# Designing a minibinder against a DUF5004 domain-containing protein

A surface that mixes exposed hydrocarbon with charged groups poses a double problem. A binder must cover the nonpolar patches closely while offering partners to the polar groups it takes away from water. One such site lies on a DUF5004 domain-containing protein from Ekhidna sp., the target of this 74-residue helical minibinder. All structures and binding outcomes described here were predicted computationally, and none was measured experimentally.

Target sequence: MKKTIIYFMVGLIACTNPVDNLEIGEPFDQSEAILDQWVLVRVHHIDELDLNKPFTDLTSLFTATASEIEFTSSSFTYTHGSGPDFLESDGTWQFDDENYPEYLSLNQTTQLQIGQPIRTYNDTLVLKLERKCEEKTVSSYEYLFTRK

Starting binder sequence: MKELLKKNYKRQPPMSKLDALVIAYDVFEDLKEEGKLSDEQAKELQQEVQEMYKNFEGSVEEFFDKVLEFVDKQ

The two are predicted to dock like this:
Amino acid sequence: MKKTIIYFMVGLIACTNPVDNLEIGEPFDQSEAILDQWVLVRVHHIDELDLNKPFTDLTSLFTATASEIEFTSSSFTYTHGSGPDFLESDGTWQFDDENYPEYLSLNQTTQLQIGQPIRTYNDTLVLKLERKCEEKTVSSYEYLFTRK
Amino acid sequence: MKELLKKNYKRQPPMSKLDALVIAYDVFEDLKEEGKLSDEQAKELQQEVQEMYKNFEGSVEEFFDKVLEFVDKQ
């Protein structure tokens, strides 16, 4: 829906400069942009079966001592916080697509949806852990990190 | 509290201990939003279930049964 609306607006506007950023792909590699130390700052639980229900704010469960993730070119390090862990160990990471990643895989077992484009100038990393029942996403955990 | 926990368990069955913990958190937050728990009460219940989570070494189902037992005493 978002993409369809953008395409229609671009067609109507025709060659205006402010929209060019929406039509041009990412200016840099998201694999470079993710390379940093990230600190968990917010956690939301989203009921995917009821779009009218607001998210449940789980932040206080996770942030007395915040979890951290550091990404290097081939590996990640997970530092445990005081809240429940969503990862168990350090390991390797991989995007599902090197040009337009939608998912980040950790240790080839934990798959996280990338909630917004990862850019060097953006301080927020959004990763969503989907819960599925019979191939349908029923809820999501949305983890928001900021650069350390 | 017990009936809401069971309802949410059936609606979104937990696949992990964290899922089960979050079911409890959601119920406590819902009751807080409805005015049936104070902010302090919801926080205390969440802290108690978090401590249960940290110390529990069983299945998801066993953990959720422990949460139901805990809530029944409140």

The target's site comprised strand residues H45, D47, R131, C133, V138 and Y141, helical residues L58, S60 and L61, and loop residues L49, K53, T56, D57 and P84. The binder presented the end of its first helix (R11, Q12), a connecting loop (including P13), its second helix (L18 to D26) and part of its third (Q50, Y53). Each trial edited the best design so far and was compared with it.

## Trial 1: R11K, D19Q, D30E

Together, R11K, D19Q and D30E sharply decreased predicted affinity. Binder R11 had formed a salt bridge with target D47, while binder D19 had paired with target R131 and hydrogen-bonded to target Y141. Binder D30 had only grazed target K53. The variant could not be placed reliably. Neutralizing D19 was a plausible cause, though not an isolated one, and the starting design was retained.

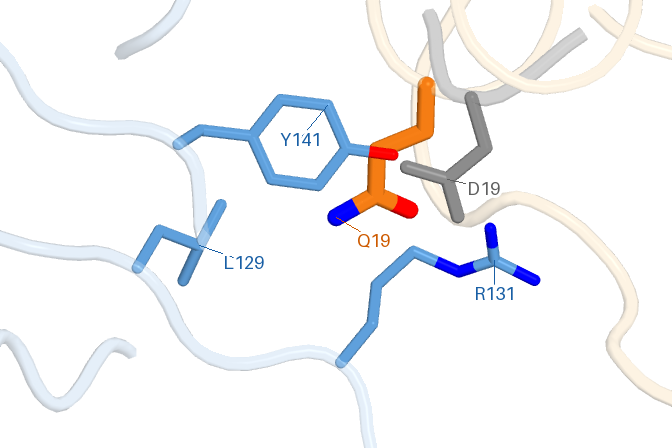
D19Q beside target L129, R131 and Y141, with the old side chain gray, the new one orange and target residues blue. These views use one predicted model apiece and draw its polar contacts as dashes; the discussion ignores those that don't recur across predictions.

## Trial 2: V22A

V22A, in the second helix, was expected to help greatly. Valine had packed against target H45, L58 and Y141, whereas alanine rested on H45 alone. A gain despite reduced contact suggested that the branched valine had crowded the interface, and that a methyl group let the helix seat better. Alanine also favors helical structure. The edit was carried forward.

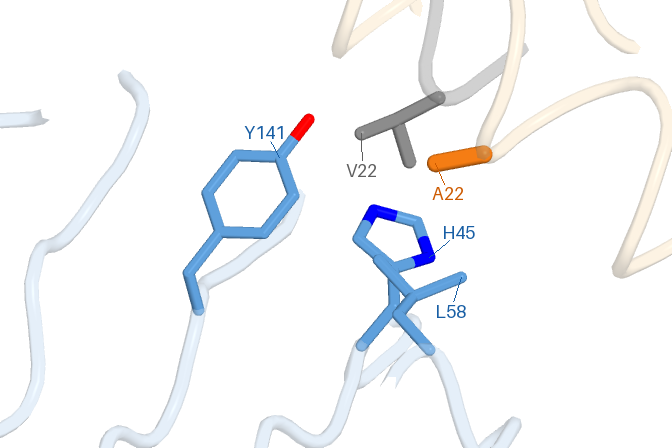
V22A with target H45, L58 and Y141.

## Trial 3: D19S

With D19S, predicted affinity fell steeply. The aspartate had lain against target R131, paired with its charge and hydrogen-bonded to target Y141. Serine, shorter and neutral, left no dependable model of the complex. This single edit pointed to D19 as an anchor, and the aspartate stayed.

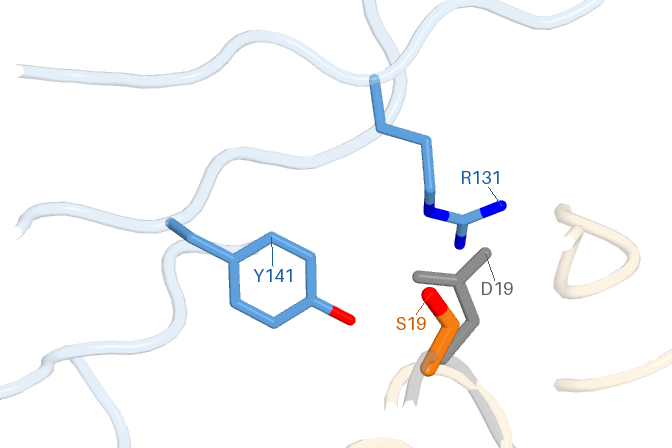
D19S overlaid on the earlier pose, near target R131 and Y141.

## Trial 4: R11Q, D19H, E29D

The combination of R11Q, D19H and E29D was expected to hurt badly. It removed the charges that had paired with target D47 and R131, while binder E29 had merely brushed target T56. No credible pose emerged, consistent with a need for those salt bridges, and the edits were discarded.

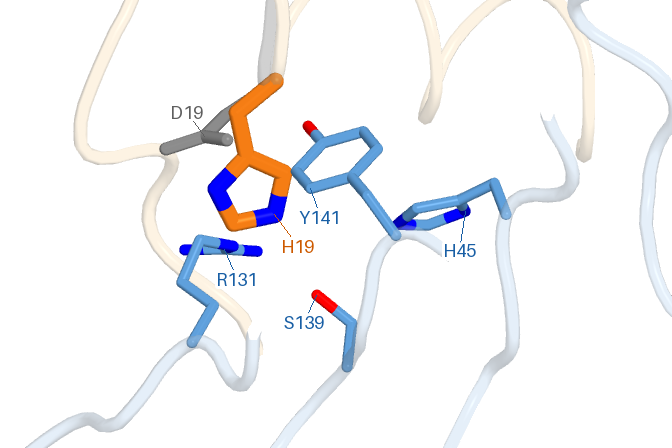
D19H overlaid on the earlier pose, among target H45, R131, S139 and Y141.

## Trial 5: Q12E, M15Q, L21D

Q12E, M15Q and L21D brought a large decrease in predicted affinity. Binder Q12 had hydrogen-bonded to target D47, R131 and V138, binder M15 had skimmed target R131, and binder L21 had covered target L61. The variant's placement was uncertain. Setting one carboxylate near an acid and another against a leucine could each have been costly. None of the edits was kept.

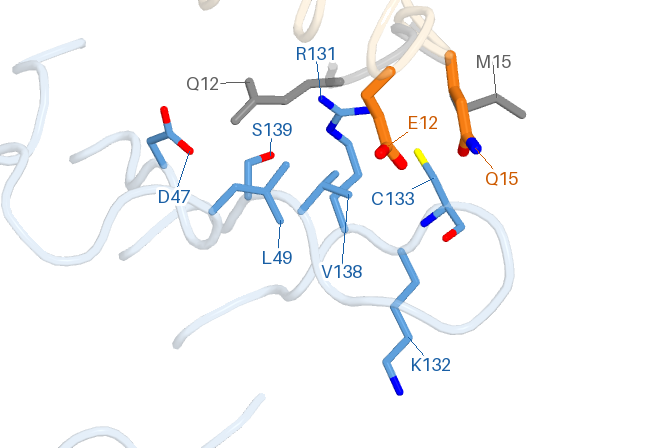
Q12E and M15Q overlaid on the earlier pose, near target D47, R131 and V138.

## Trial 6: R11Y, A22Q, Y25L

Predicted affinity decreased with R11Y, A22Q and Y25L. Tyrosine gave up the salt bridge to target D47, and leucine only grazed target T56 and L58, which binder Y25 had covered. Binder Q22 added a hydrogen bond to target T56, but the pose shifted and binder Q12 lost its hydrogen bonds. New packing of binder Y53 and K54 on target L61 apparently did not compensate, so the V22A design remained in place.

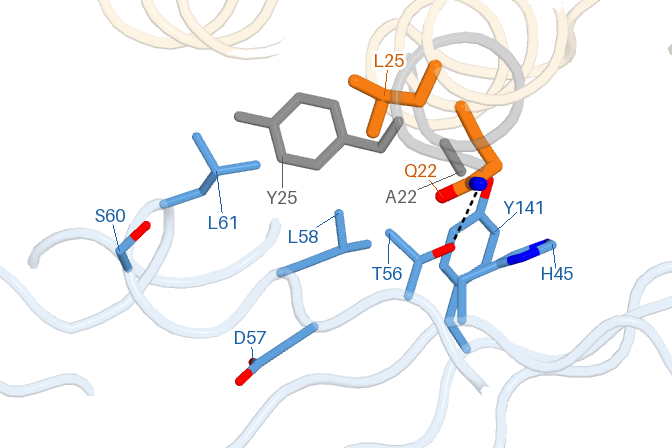
A22Q and Y25L with target H45, T56, L58 and Y141.

## Trial 7: L18N

L18N was expected to hurt severely. This leucine, early in the second helix, had packed on target P84 and Y141, and with asparagine the complex could not be modelled convincingly. A polar amide was probably a poor cover for those rings. Leucine was retained.

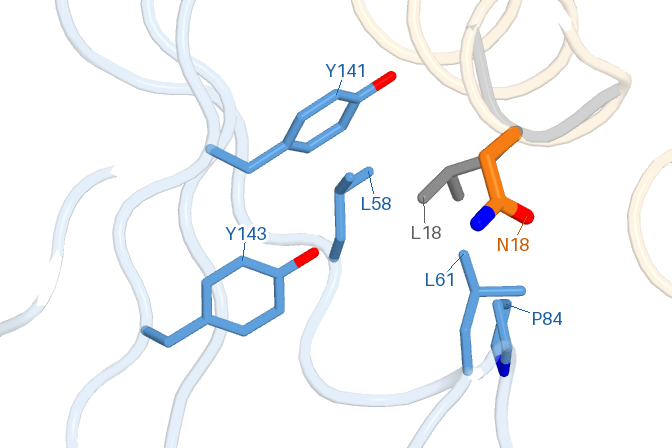
L18N overlaid on the earlier pose, with target L58, L61, P84 and Y141.

## Trial 8: R11K, D30E, Q50E

After R11K, D30E and Q50E, predicted affinity was far lower. Binder R11 and D30 had formed salt bridges with target D47 and K53, respectively, and binder Q50 had hydrogen-bonded to the target's S60 backbone while packing on its L61. No trustworthy pose remained. The charge-preserving swaps may have disturbed geometry, or glutamate may have suited position 50 poorly. The set was dropped.

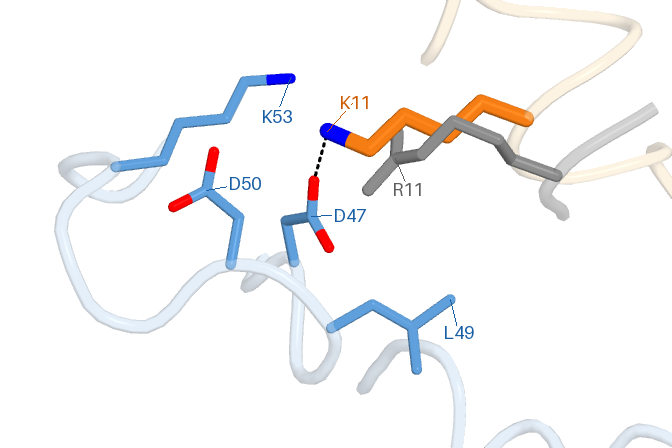
R11K with target D47, L49, D50 and K53.

## Trial 9: P14W, E29S, Q50P

P14W, E29S and Q50P were expected to do considerable harm. Binder P14 and E29 had made only glancing contact with the target, whereas binder Q50 had engaged target S60 and L61. The variant lacked a reliable pose and was set aside. Removing a loop proline and inserting another into the third helix could both have distorted the backbone.

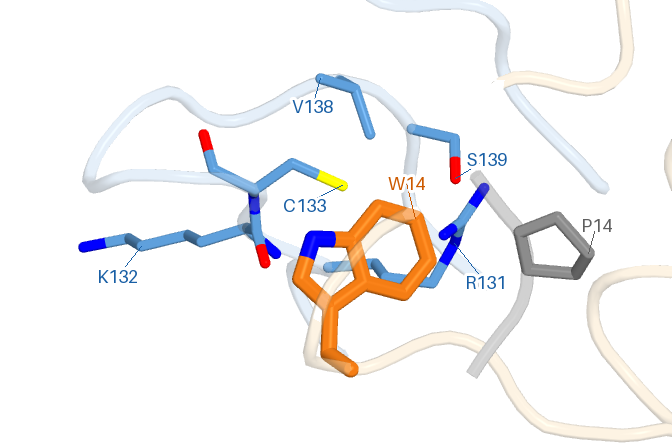
P14W overlaid on the earlier pose, near target R131, C133 and V138.

## Trial 10: M15E, Y25F, E29D

Predicted affinity increased with M15E, Y25F and E29D. Phenylalanine preserved the packing on target T56 and L58, suggesting that the tyrosine hydroxyl was dispensable. Binder E15 and D29 stayed marginal, although E15 brought a complementary charge near target R131. Elsewhere, binder Q50 gained a hydrogen bond to target S60 and binder Y53 packed on target L61, while binder Q12 lost its backbone bond to target R131. No edit could be credited alone, and all were carried forward.

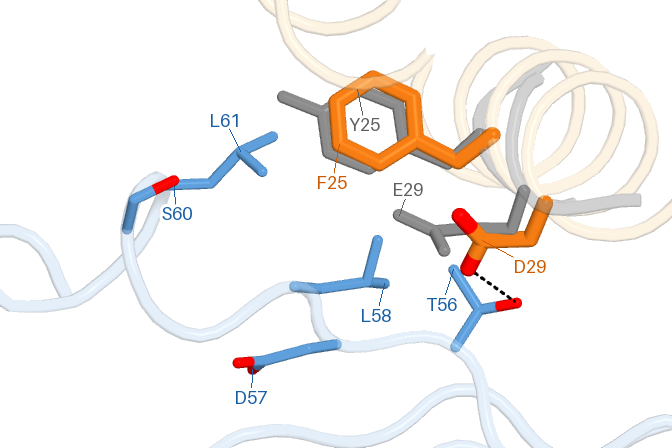
Y25F and E29D with target T56, L58 and L61.

## Trial 11: L21F, F25N, Q50D

L21F, F25N and Q50D left predicted affinity essentially unchanged. Binder F21 reached target L58 as well as L61, while binder N25 kept target L58 but lost T56. Binder D50 still hydrogen-bonded to target S60 but no longer packed on L61. The larger residue at 21 may have offset the smaller ones. The trial 10 design was kept.

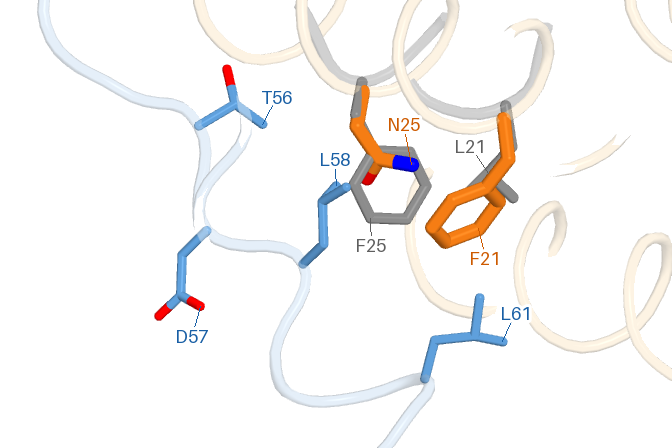
F25N and L21F with target T56, L58 and L61.

## Trial 12: E15D, A22L, D29N

A marked decrease in predicted affinity followed E15D, A22L and D29N. Binder positions 15 and 29 had been peripheral, but A22 had sat against target H45 and Y141. The variant found no convincing placement and was not adopted. Crowding by leucine was the likeliest explanation, in keeping with trial 2.

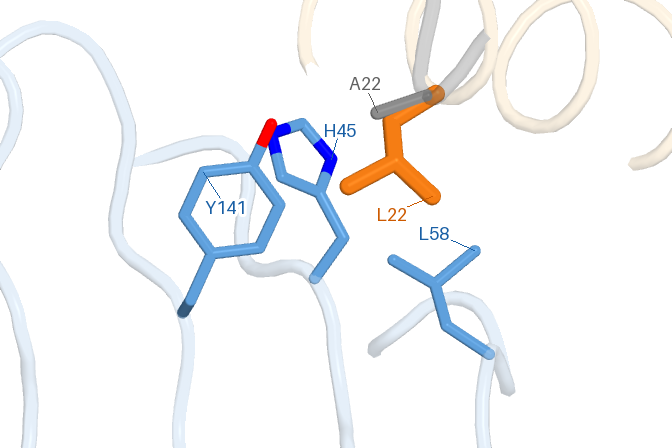
A22L overlaid on the earlier pose, with target H45, L58 and Y141.

## Trial 13: E15H

E15H was expected to make little difference. Glutamate had brushed target R131, and histidine likewise only skirted target R131, K132 and C133. Binder Q12 regained its backbone bond to target R131, but like charges came together elsewhere. This loop position seemed tolerant, and glutamate stayed.

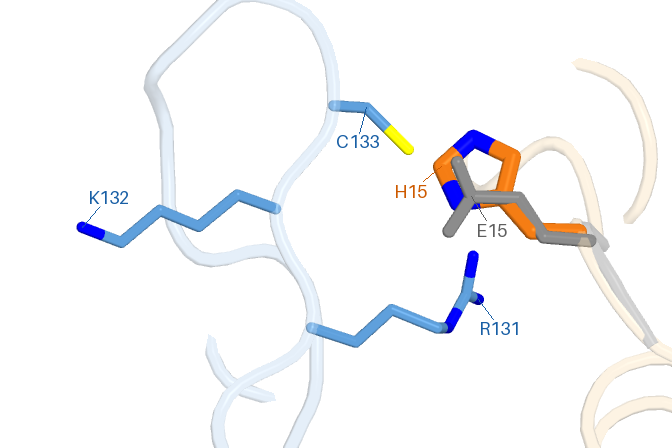
E15H with target R131, K132 and C133.

## Trial 14: Q12L, P13H, D26M

Q12L, P13H and D26M were expected to help. Leucine exchanged hydrogen bonds to target D47 and V138 for packing on target L49 and a backbone bond to target R131. Histidine kept the proline's backbone bond to target R131 and its contact with target C133. Methionine traded hydrogen bonds to target H45 and T56, and a salt bridge with target K53, for packing along target D47, K53 and T56. Nonpolar coverage may have outweighed polar bonds that had to compete with water. The edits were adopted together.

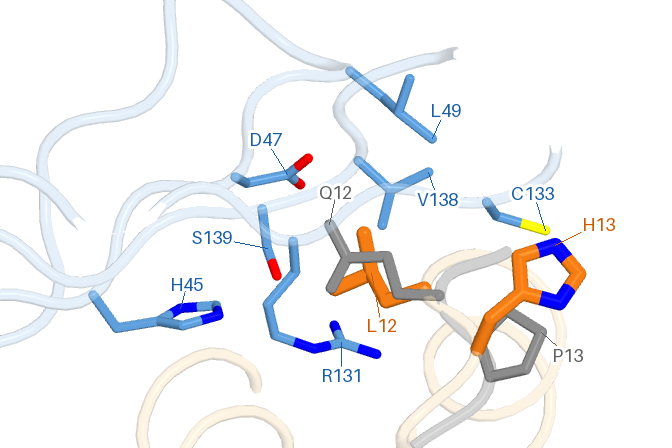
Q12L and P13H with target D47, L49, R131, C133 and V138.

## Trial 15: D19E, A22I, M26D

Predicted affinity decreased greatly with D19E, A22I and M26D. The longer glutamate kept the salt bridge to target R131 but lost the hydrogen bonds to target Y141. Isoleucine touched target H45, L58 and Y141, as valine once had, and binder D26 recovered its polar contacts. Binder L18, however, came off target Y141, and binder E15 lost a salt bridge it had formed with target R131. Extra bulk at 19 and 22 may have spoiled the fit, and the set was rejected.

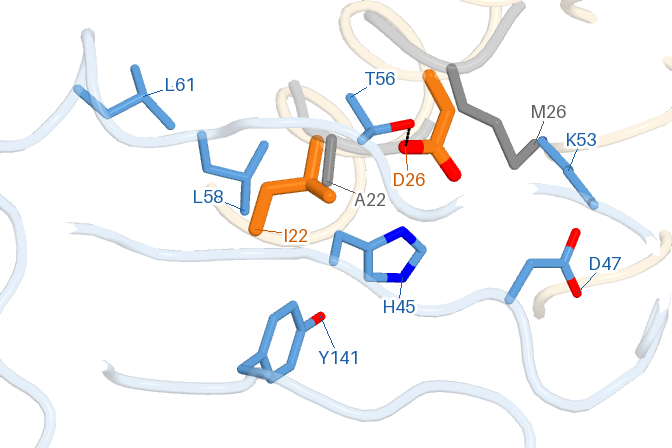
M26D and A22I with target H45, K53, T56, L58 and Y141.

## Trial 16: R11F, A22L, D30N

R11F, A22L and D30N were expected to hurt substantially. They removed the charges paired with target D47 and K53 and enlarged the residue facing target H45 and L58. With no reliable pose, these possible causes could not be separated, and the trial 14 design stood.

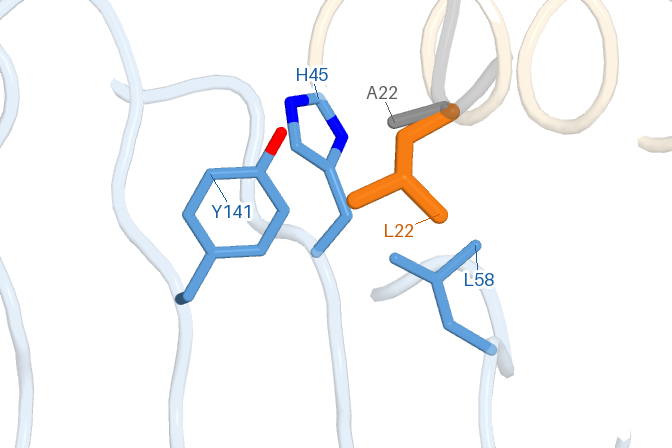
A22L overlaid on the earlier pose, beside target H45, L58 and Y141.

## Trial 17: A22K

A22K drove predicted affinity sharply down. Alanine had fitted against target H45 and L58, whereas lysine yielded no credible complex. A long, charged side chain was presumably hard to bury in so tight a space. Alanine was kept.

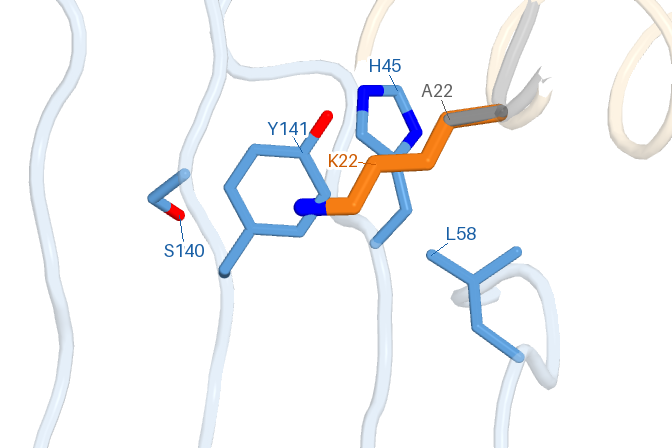
A22K overlaid on the earlier pose, among target H45, L58, S140 and Y141.

## Trial 18: P14D

With P14D, the decrease in predicted affinity was large. Proline had scarcely touched target R131, and aspartate made no lasting target contact. Yet binder L12 and H13 lost their backbone hydrogen bonds to target R131, and binder E15 lost its salt bridge. The rigid proline probably held its neighbors in position, and it was retained.

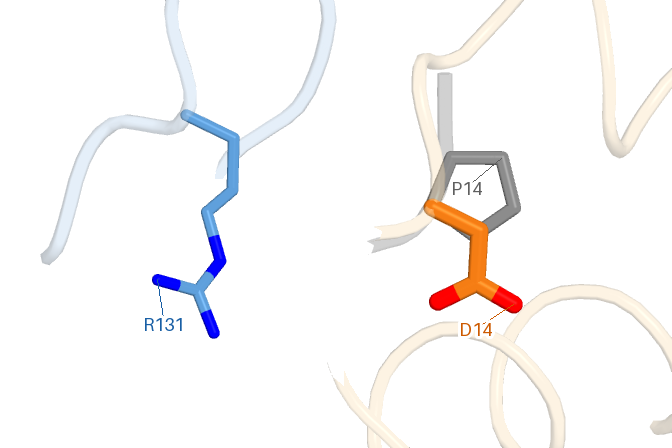
P14D with target R131.

## What the predictions favor

The best design overall came from trial 14 and carried Q12L, P13H, M15E, V22A, Y25F, D26M and E29D. Its interface was modelled with confidence, and its predicted affinity was far above that of the start.

Final binder sequence: MKELLKKNYKRLHPESKLDALAIAFMVFDDLKEEGKLSDEQAKELQQEVQEMYKNFEGSVEEFFDKVLEFVDKQ

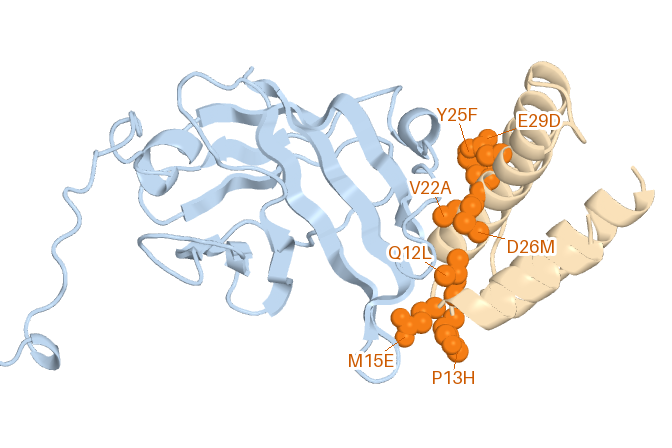
The final complex, with the target pale blue, the binder pale orange and side chains that differ from the start as orange spheres.

The predictions favored a binder with aspartate at 19 to engage target R131 and Y141, leucine at 18 to cover target P84 and Y141, and a small alanine at 22 against target H45 and L58. Proline at 14 appeared to set the loop backbone against target R131. Each of these preferences was supported by a single edit.

Evidence from combined edits was less direct. It favored keeping binder R11 and D30 opposite target D47 and K53, nonpolar side chains at 12 and 26 over target L49 and T56, and hydrophobic cover of target L58 and L61 from positions 21 and 25, with a hydrogen-bonding residue at 50 for target S60. The changes to avoid, by these predictions, were bulk at 22, a neutral or longer residue at 19, a polar residue at 18 and loss of the proline at 14.